Q: The target is the PurS protein of phosphoribosylformylglycinamidine synthase, from unclassified Elusimicrobiota.

Target sequence: MSVRPLPLLTHLIEVRLRPEFTDAEGAGALMLLQGSGLSSIKETRVCRLYEIKGPLSGNQVQQAAKDLLCDGVTQEFRVLSPSHAPLNGMNFWRVEVWLKPTVTDPVGETVRSAVAEMGLPRPDSVRCALVYRLVGRSTKPQIEKAFSKSLANLLIHRCVVSEAHP

Starting minibinder: SKELTPSEKQQLGSAVAKLVAKKRELRALRKKLEKAEKGGEIDEELRTAVETQQGKVNAAGKFLALRKYQFAQEIMQRVAAANQ

A: All structures and effects of sequence changes described here are computed predictions, not measurements.

Q: What does A60L do in the binder's second helix?

A: It is predicted to bind much more tightly. Ala60 has no steady contact with the target, whereas leucine reaches the target's Leu68. Burying these nonpolar side chains together probably explains the gain, although the first helix also shifts its contacts. This design becomes the reference.

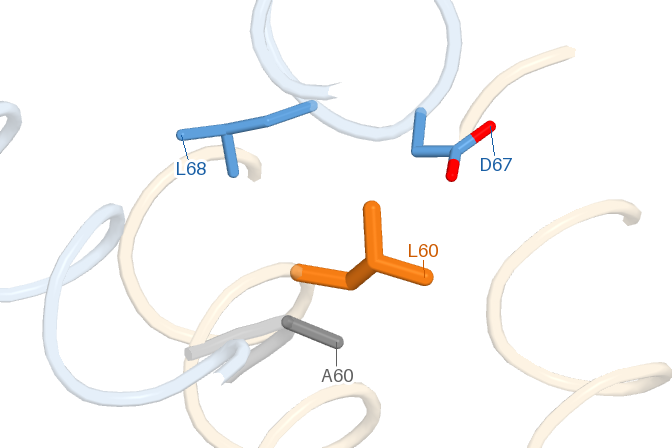
A60L beside the target's Asp67 and Leu68, with the old side chain gray, the new one orange and target residues blue. Each close-up shows one of several predicted models, with close polar atoms joined by dashes; the text follows the consensus of the predictions, so the two can differ.

Q: And R78M, farther along that helix?

A: The modelled interface deteriorates sharply. Arg78 only grazes the target's Ala24, yet with methionine the binder has no reliably predicted placement. So faint a contact does not explain the loss.

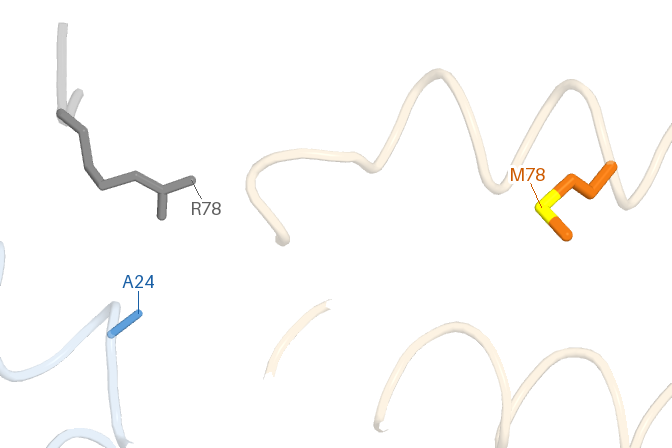
R78M overlaid on the earlier pose, near the target's Ala24.

Q: How does Q70Y fare in the second helix?

A: It comes out far behind in the prediction. Gln70 lightly brushes the target's Arg48 and Val107, and tyrosine rests against both. Meanwhile, the binder's Ser14 and Lys18 lose their hydrogen bonds to the target, so the bulky ring may be accommodated at a cost elsewhere.

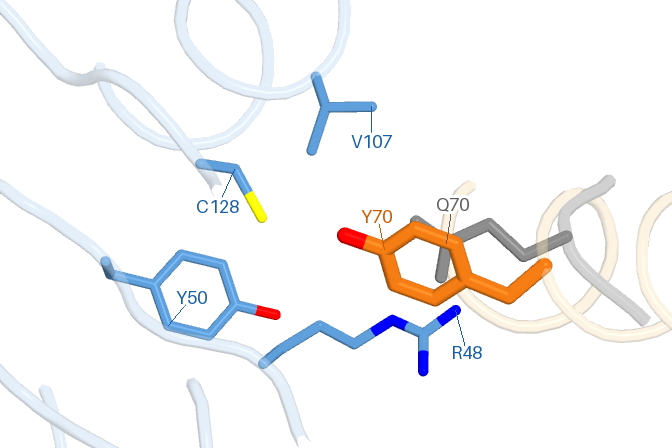
Q70Y with the target's Arg48, Tyr50, Val107 and Cys128.

Q: What about K18M, in the first helix?

A: The prediction is essentially unchanged. Lys18 hydrogen-bonds to the backbone of the target's Lys66 and Asp67. Methionine cannot do that, but lies against the target's Asp67, Leu68 and Asp71, while the binder's Lys22 gains a salt bridge to Asp67. These changes may balance out, and the reference keeps lysine.

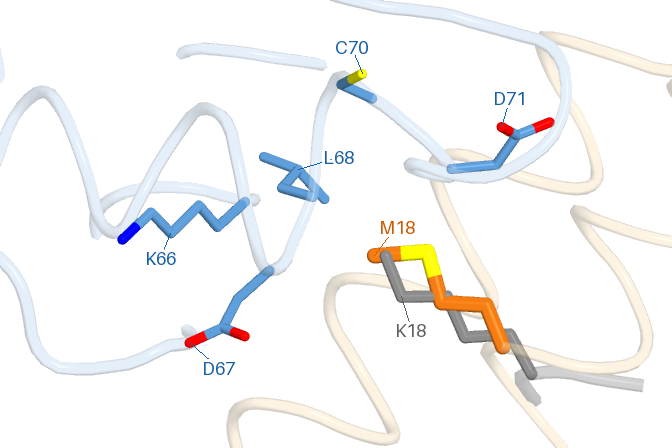
K18M beside the target's Lys66, Asp67, Leu68 and Asp71.

Q: What happens with R78Q?

A: Binding is predicted to be much weaker. Arginine's light touch on the target's Ala24 disappears, and glutamine finds no lasting partner. Both replacements here remove a positive charge, which could matter, but the local contacts offer no clear explanation.

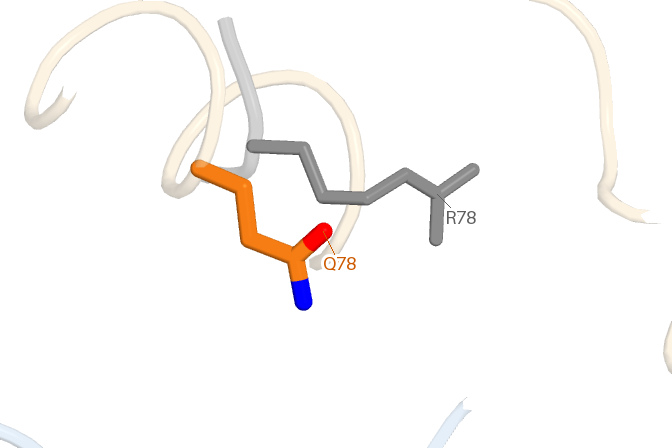
R78Q with the old binder overlaid on the new pose, and no target residue near enough to draw.

Q: What does this round's A59S do in the second helix?

A: It is predicted to be harmless, with no real gain. Ala59 sits against the target's Ala114. Serine keeps that contact, hydrogen-bonds to the same residue's backbone and also meets the target's Glu117 and Met118. It seems small enough to fit, but the reference retains alanine.

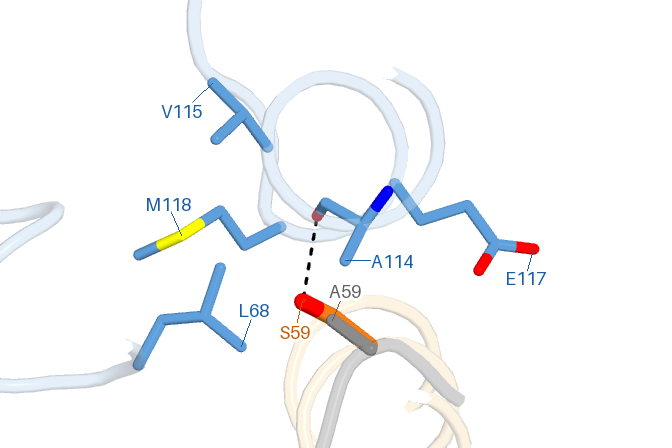
A59S facing the target's Ala114, Glu117 and Met118.

Q: How does Q70D compare with the reference?

A: It comes out behind in the prediction. Glutamine skims the target's Arg48 and Val107, while aspartate only skims Arg48. Despite the opposite charges, no salt bridge forms, perhaps because aspartate is too short.

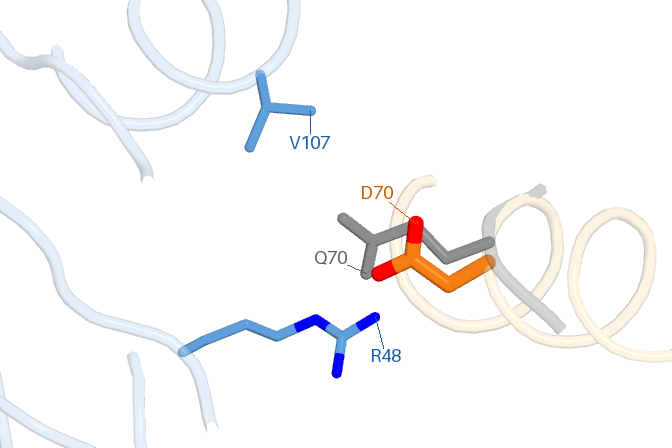
Q70D near the target's Arg48 and Val107.

Q: And L66F, in the second helix?

A: It is predicted to be very harmful. Leu66 nestles against the target's Val107 and Thr110, and phenylalanine extends this to Pro106. However, the binder's Leu60 loses the target's Leu68, and Ser14 and Lys18 on the binder lose their hydrogen bonds. The larger ring may disturb how both helices sit.

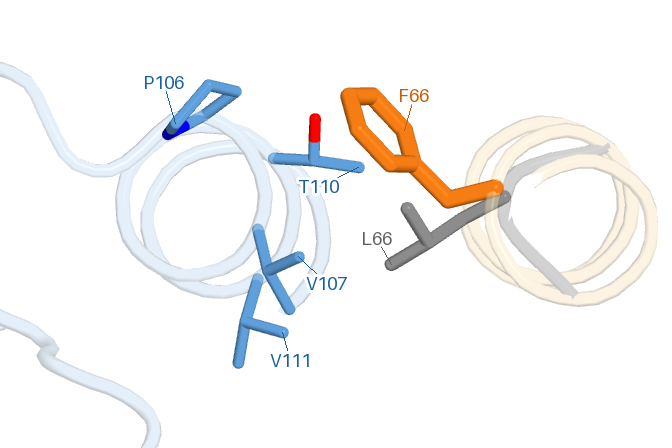
L66F with the target's Pro106, Val107, Thr110 and Val111.

Q: What comes of S14W, in the first helix?

A: The design is predicted to bind far more weakly. Ser14 hydrogen-bonds to the target's Asp71. Tryptophan spreads over Asp71, Val73 and Thr74 in that target loop but gives up the bond, and the binder's Lys18 loses its own. A small polar group appears to suit this spot better than a broad ring.

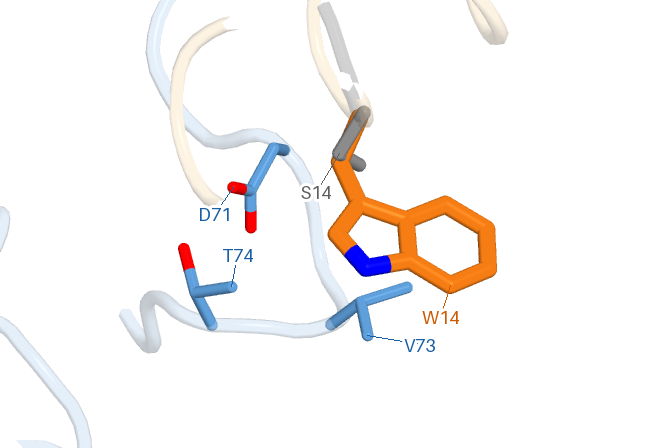
S14W against the target's Asp71, Val73 and Thr74.

Q: How about F63M, in the second helix?

A: The modelled interface improves. Phe63 contacts the target's Tyr50, Leu68, Leu69 and Val111. Methionine keeps Leu68 and Val111, leaves the others and reaches Ala114. Its flexible, nonpolar chain may follow this hydrophobic surface better than a rigid ring, though first-helix contacts shift too. The reference now carries A60L and F63M.

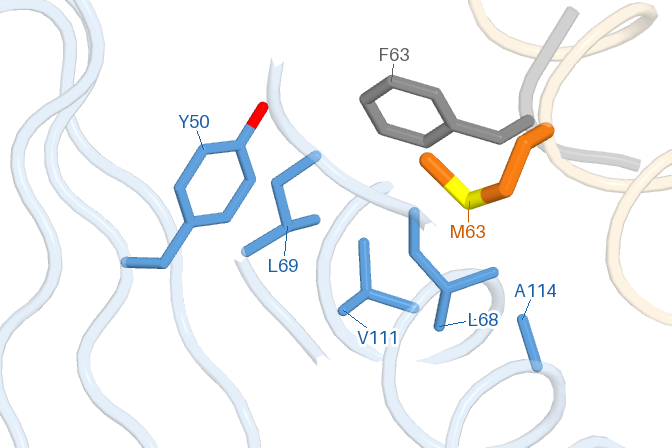
F63M among the target's Tyr50, Leu68, Leu69, Val111 and Ala114.

Q: What is the effect of Q70E on that reference?

A: It comes out level in the prediction. Glutamine's faint contacts with the target's Arg48 and Val107 give way to a salt bridge with Arg48. Glutamate has the reach that aspartate seemingly lacks, but the cost of stripping water from the charges may offset their attraction. Gln70 stays.

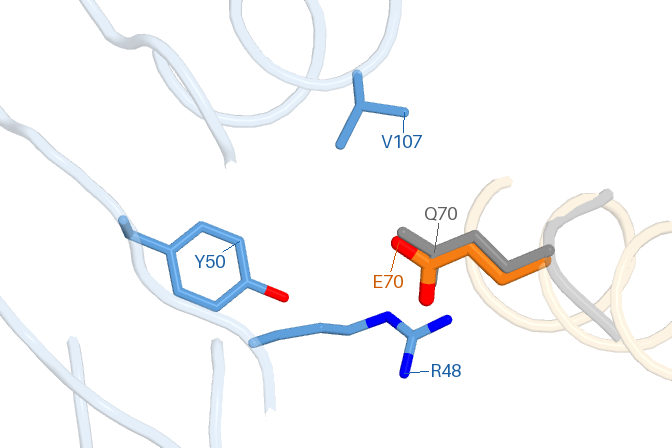
Q70E with the target's Arg48, Tyr50 and Val107.

Q: What does the prediction make of A59D?

A: This replacement is predicted to be severely harmful. In the reference, Ala59 fits against the target's Ala114, Glu117 and Met118, but the aspartate variant cannot be placed with confidence. A negative charge in close quarters beside Glu117 is a plausible cause.

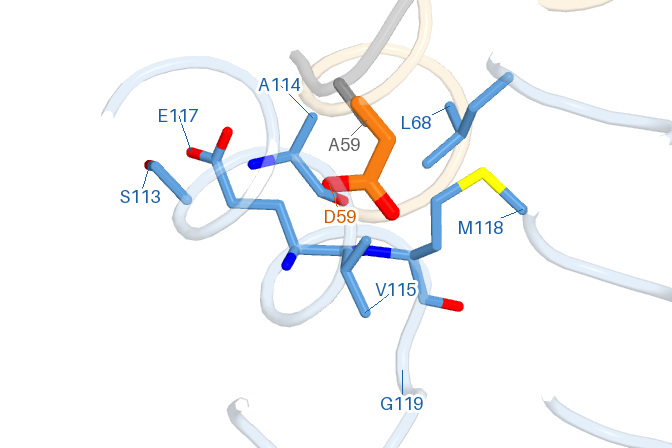
A59D overlaid on the earlier pose, by the target's Ala114, Glu117 and Met118.

Q: And L66Q?

A: Predicted binding weakens. Leucine covers the target's Val107 and Thr110, while glutamine keeps only Val107. Taken with phenylalanine's result, this suggests that the site prefers a nonpolar side chain of moderate size.

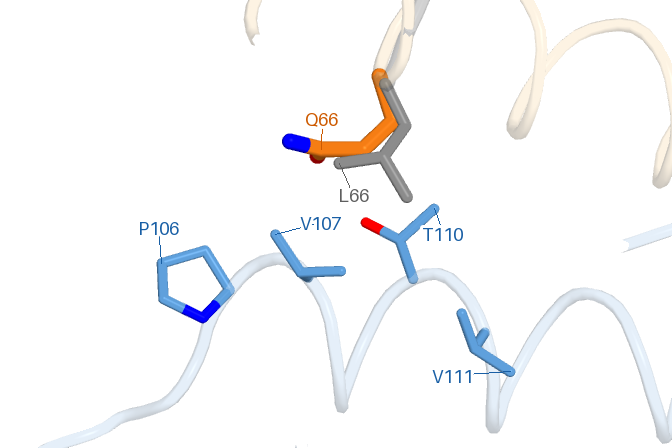
L66Q beside the target's Val107 and Thr110.

Q: How does Q11N fare in the first helix?

A: It is predicted to be harmless. Gln11 lies along the target's Asp71, Thr74 and Gln75, hydrogen-bonding to the last. The shorter asparagine retains only Asp71, suggesting that the bond is dispensable. With nothing gained overall, the reference keeps glutamine.

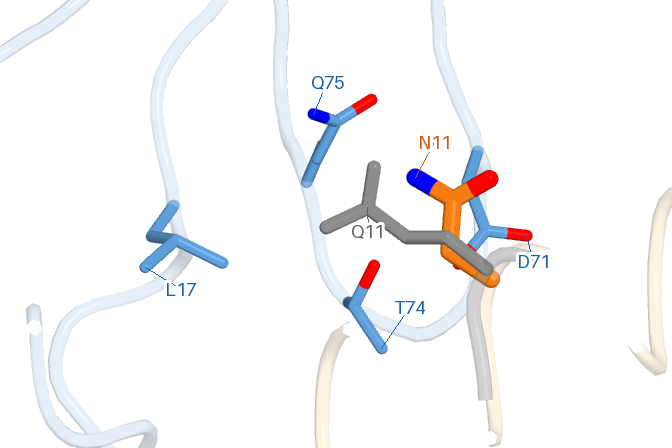
Q11N with the target's Leu17, Asp71, Thr74 and Gln75.

Q: What does K18M do with Met63 present?

A: This time it comes out behind in the prediction. Lys18 hydrogen-bonds to the backbone of the target's Asp67, and methionine now makes no consistent contact. The compensating contacts seen with Phe63 do not appear, which may be why the same replacement fares differently.

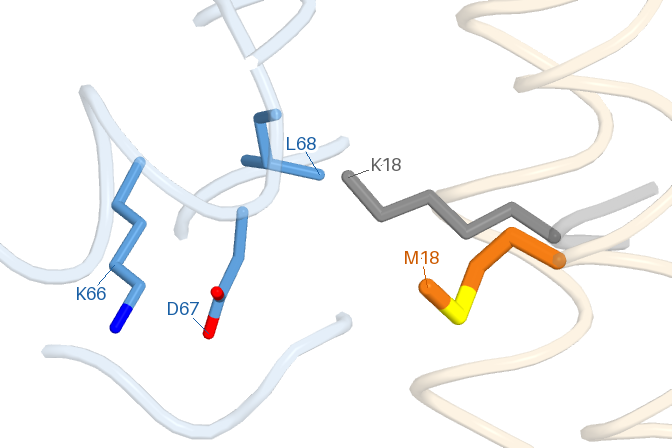
K18M near the target's Lys66, Asp67 and Leu68.

Q: What about K62R, in the second helix?

A: The modelled interface holds steady. Lys62 hydrogen-bonds to the target's Ser113 and forms a salt bridge with Glu117. Arginine keeps the bridge and trades the hydrogen bond for packing against the target's Ser113 and Ala114. Either positive side chain seems to serve, and lysine remains.

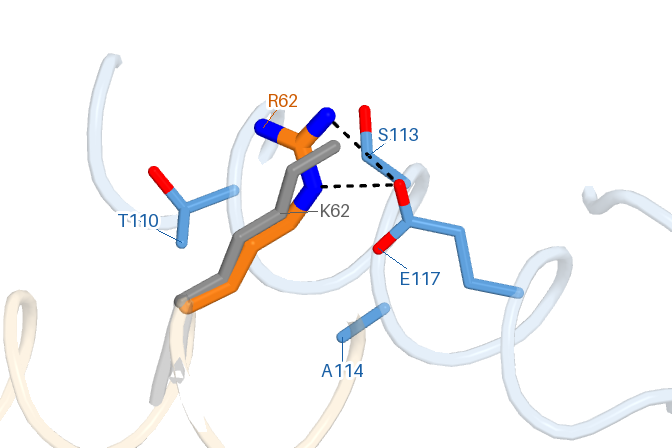
K62R with the target's Ser113, Ala114 and Glu117.

Q: How does A59L turn out?

A: It falls far behind in the prediction. Alanine tucks against the target's Ala114, Glu117 and Met118, whereas leucine leaves the binder's position uncertain. With serine tolerated but neither aspartate nor leucine, limited space is the simplest inference.

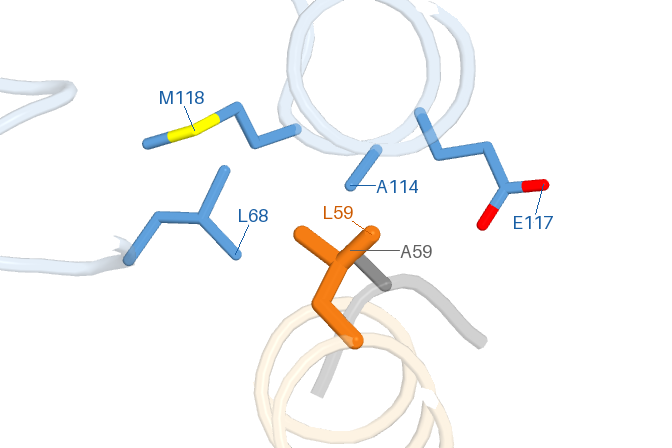
A59L overlaid on the earlier pose, facing the target's Leu68, Ala114, Glu117 and Met118.

Q: And N58D, just beside it?

A: Predicted binding stays about the same. Asn58 hardly meets the target's Glu117, and aspartate puts a like charge near it. The backbone of the binder's Ala59 gains a hydrogen bond to Glu117, while the binder's Lys62 loses its bond to the target's Ser113. Position 58 may be peripheral enough to tolerate repulsion. The reference is unchanged.

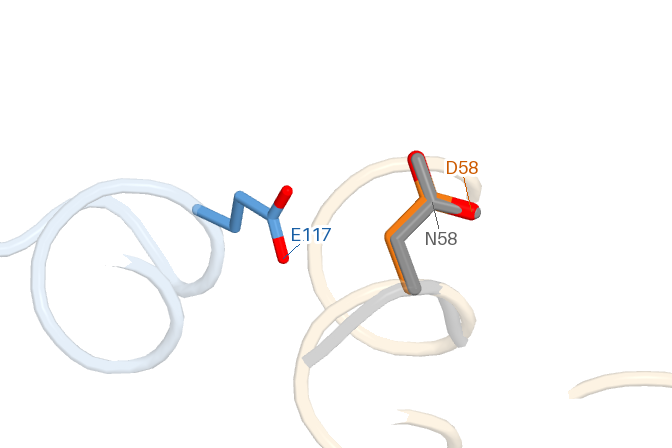
N58D near the target's Glu117.

Q: Which design is best overall?

A: The one carrying A60L and F63M, which is predicted to bind much more tightly than the start, with a confidently modelled interface.

Final sequence: SKELTPSEKQQLGSAVAKLVAKKRELRALRKKLEKAEKGGEIDEELRTAVETQQGKVNALGKMLALRKYQFAQEIMQRVAAANQ

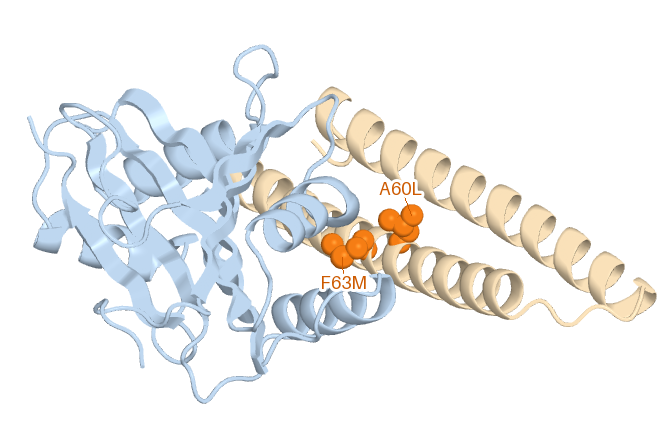
The final complex, with the target pale blue, the binder pale orange and the changed side chains as orange spheres.

Q: What does this target want from a binder?

A: The predictions favor well-fitted nonpolar side chains on the second helix: methionine at 63 against the target's Leu68, Val111 and Ala114, and leucine at 66 against its Val107 and Thr110. Leucine at 60 brings the largest predicted gain, although its contact with the target's Leu68 is not evident in the final model. Binder position 59 should stay small, as alanine or serine.

Around these, the predictions favor polar partners: Ser14 for the target's Asp71, Lys18 for the backbone of its Asp67, and lysine or arginine at 62 for its Glu117. Position 70 accepts glutamine or glutamate, and Arg78 is worth keeping despite its unexplained role. Positions 11 and 58 tolerate the conservative replacements tried.

The predictions argue against large rings at 14, 66 and 70, aspartate or leucine at 59, glutamine at 66 and aspartate at 70. Touching more of this target helps only when the side chain also appears to fit.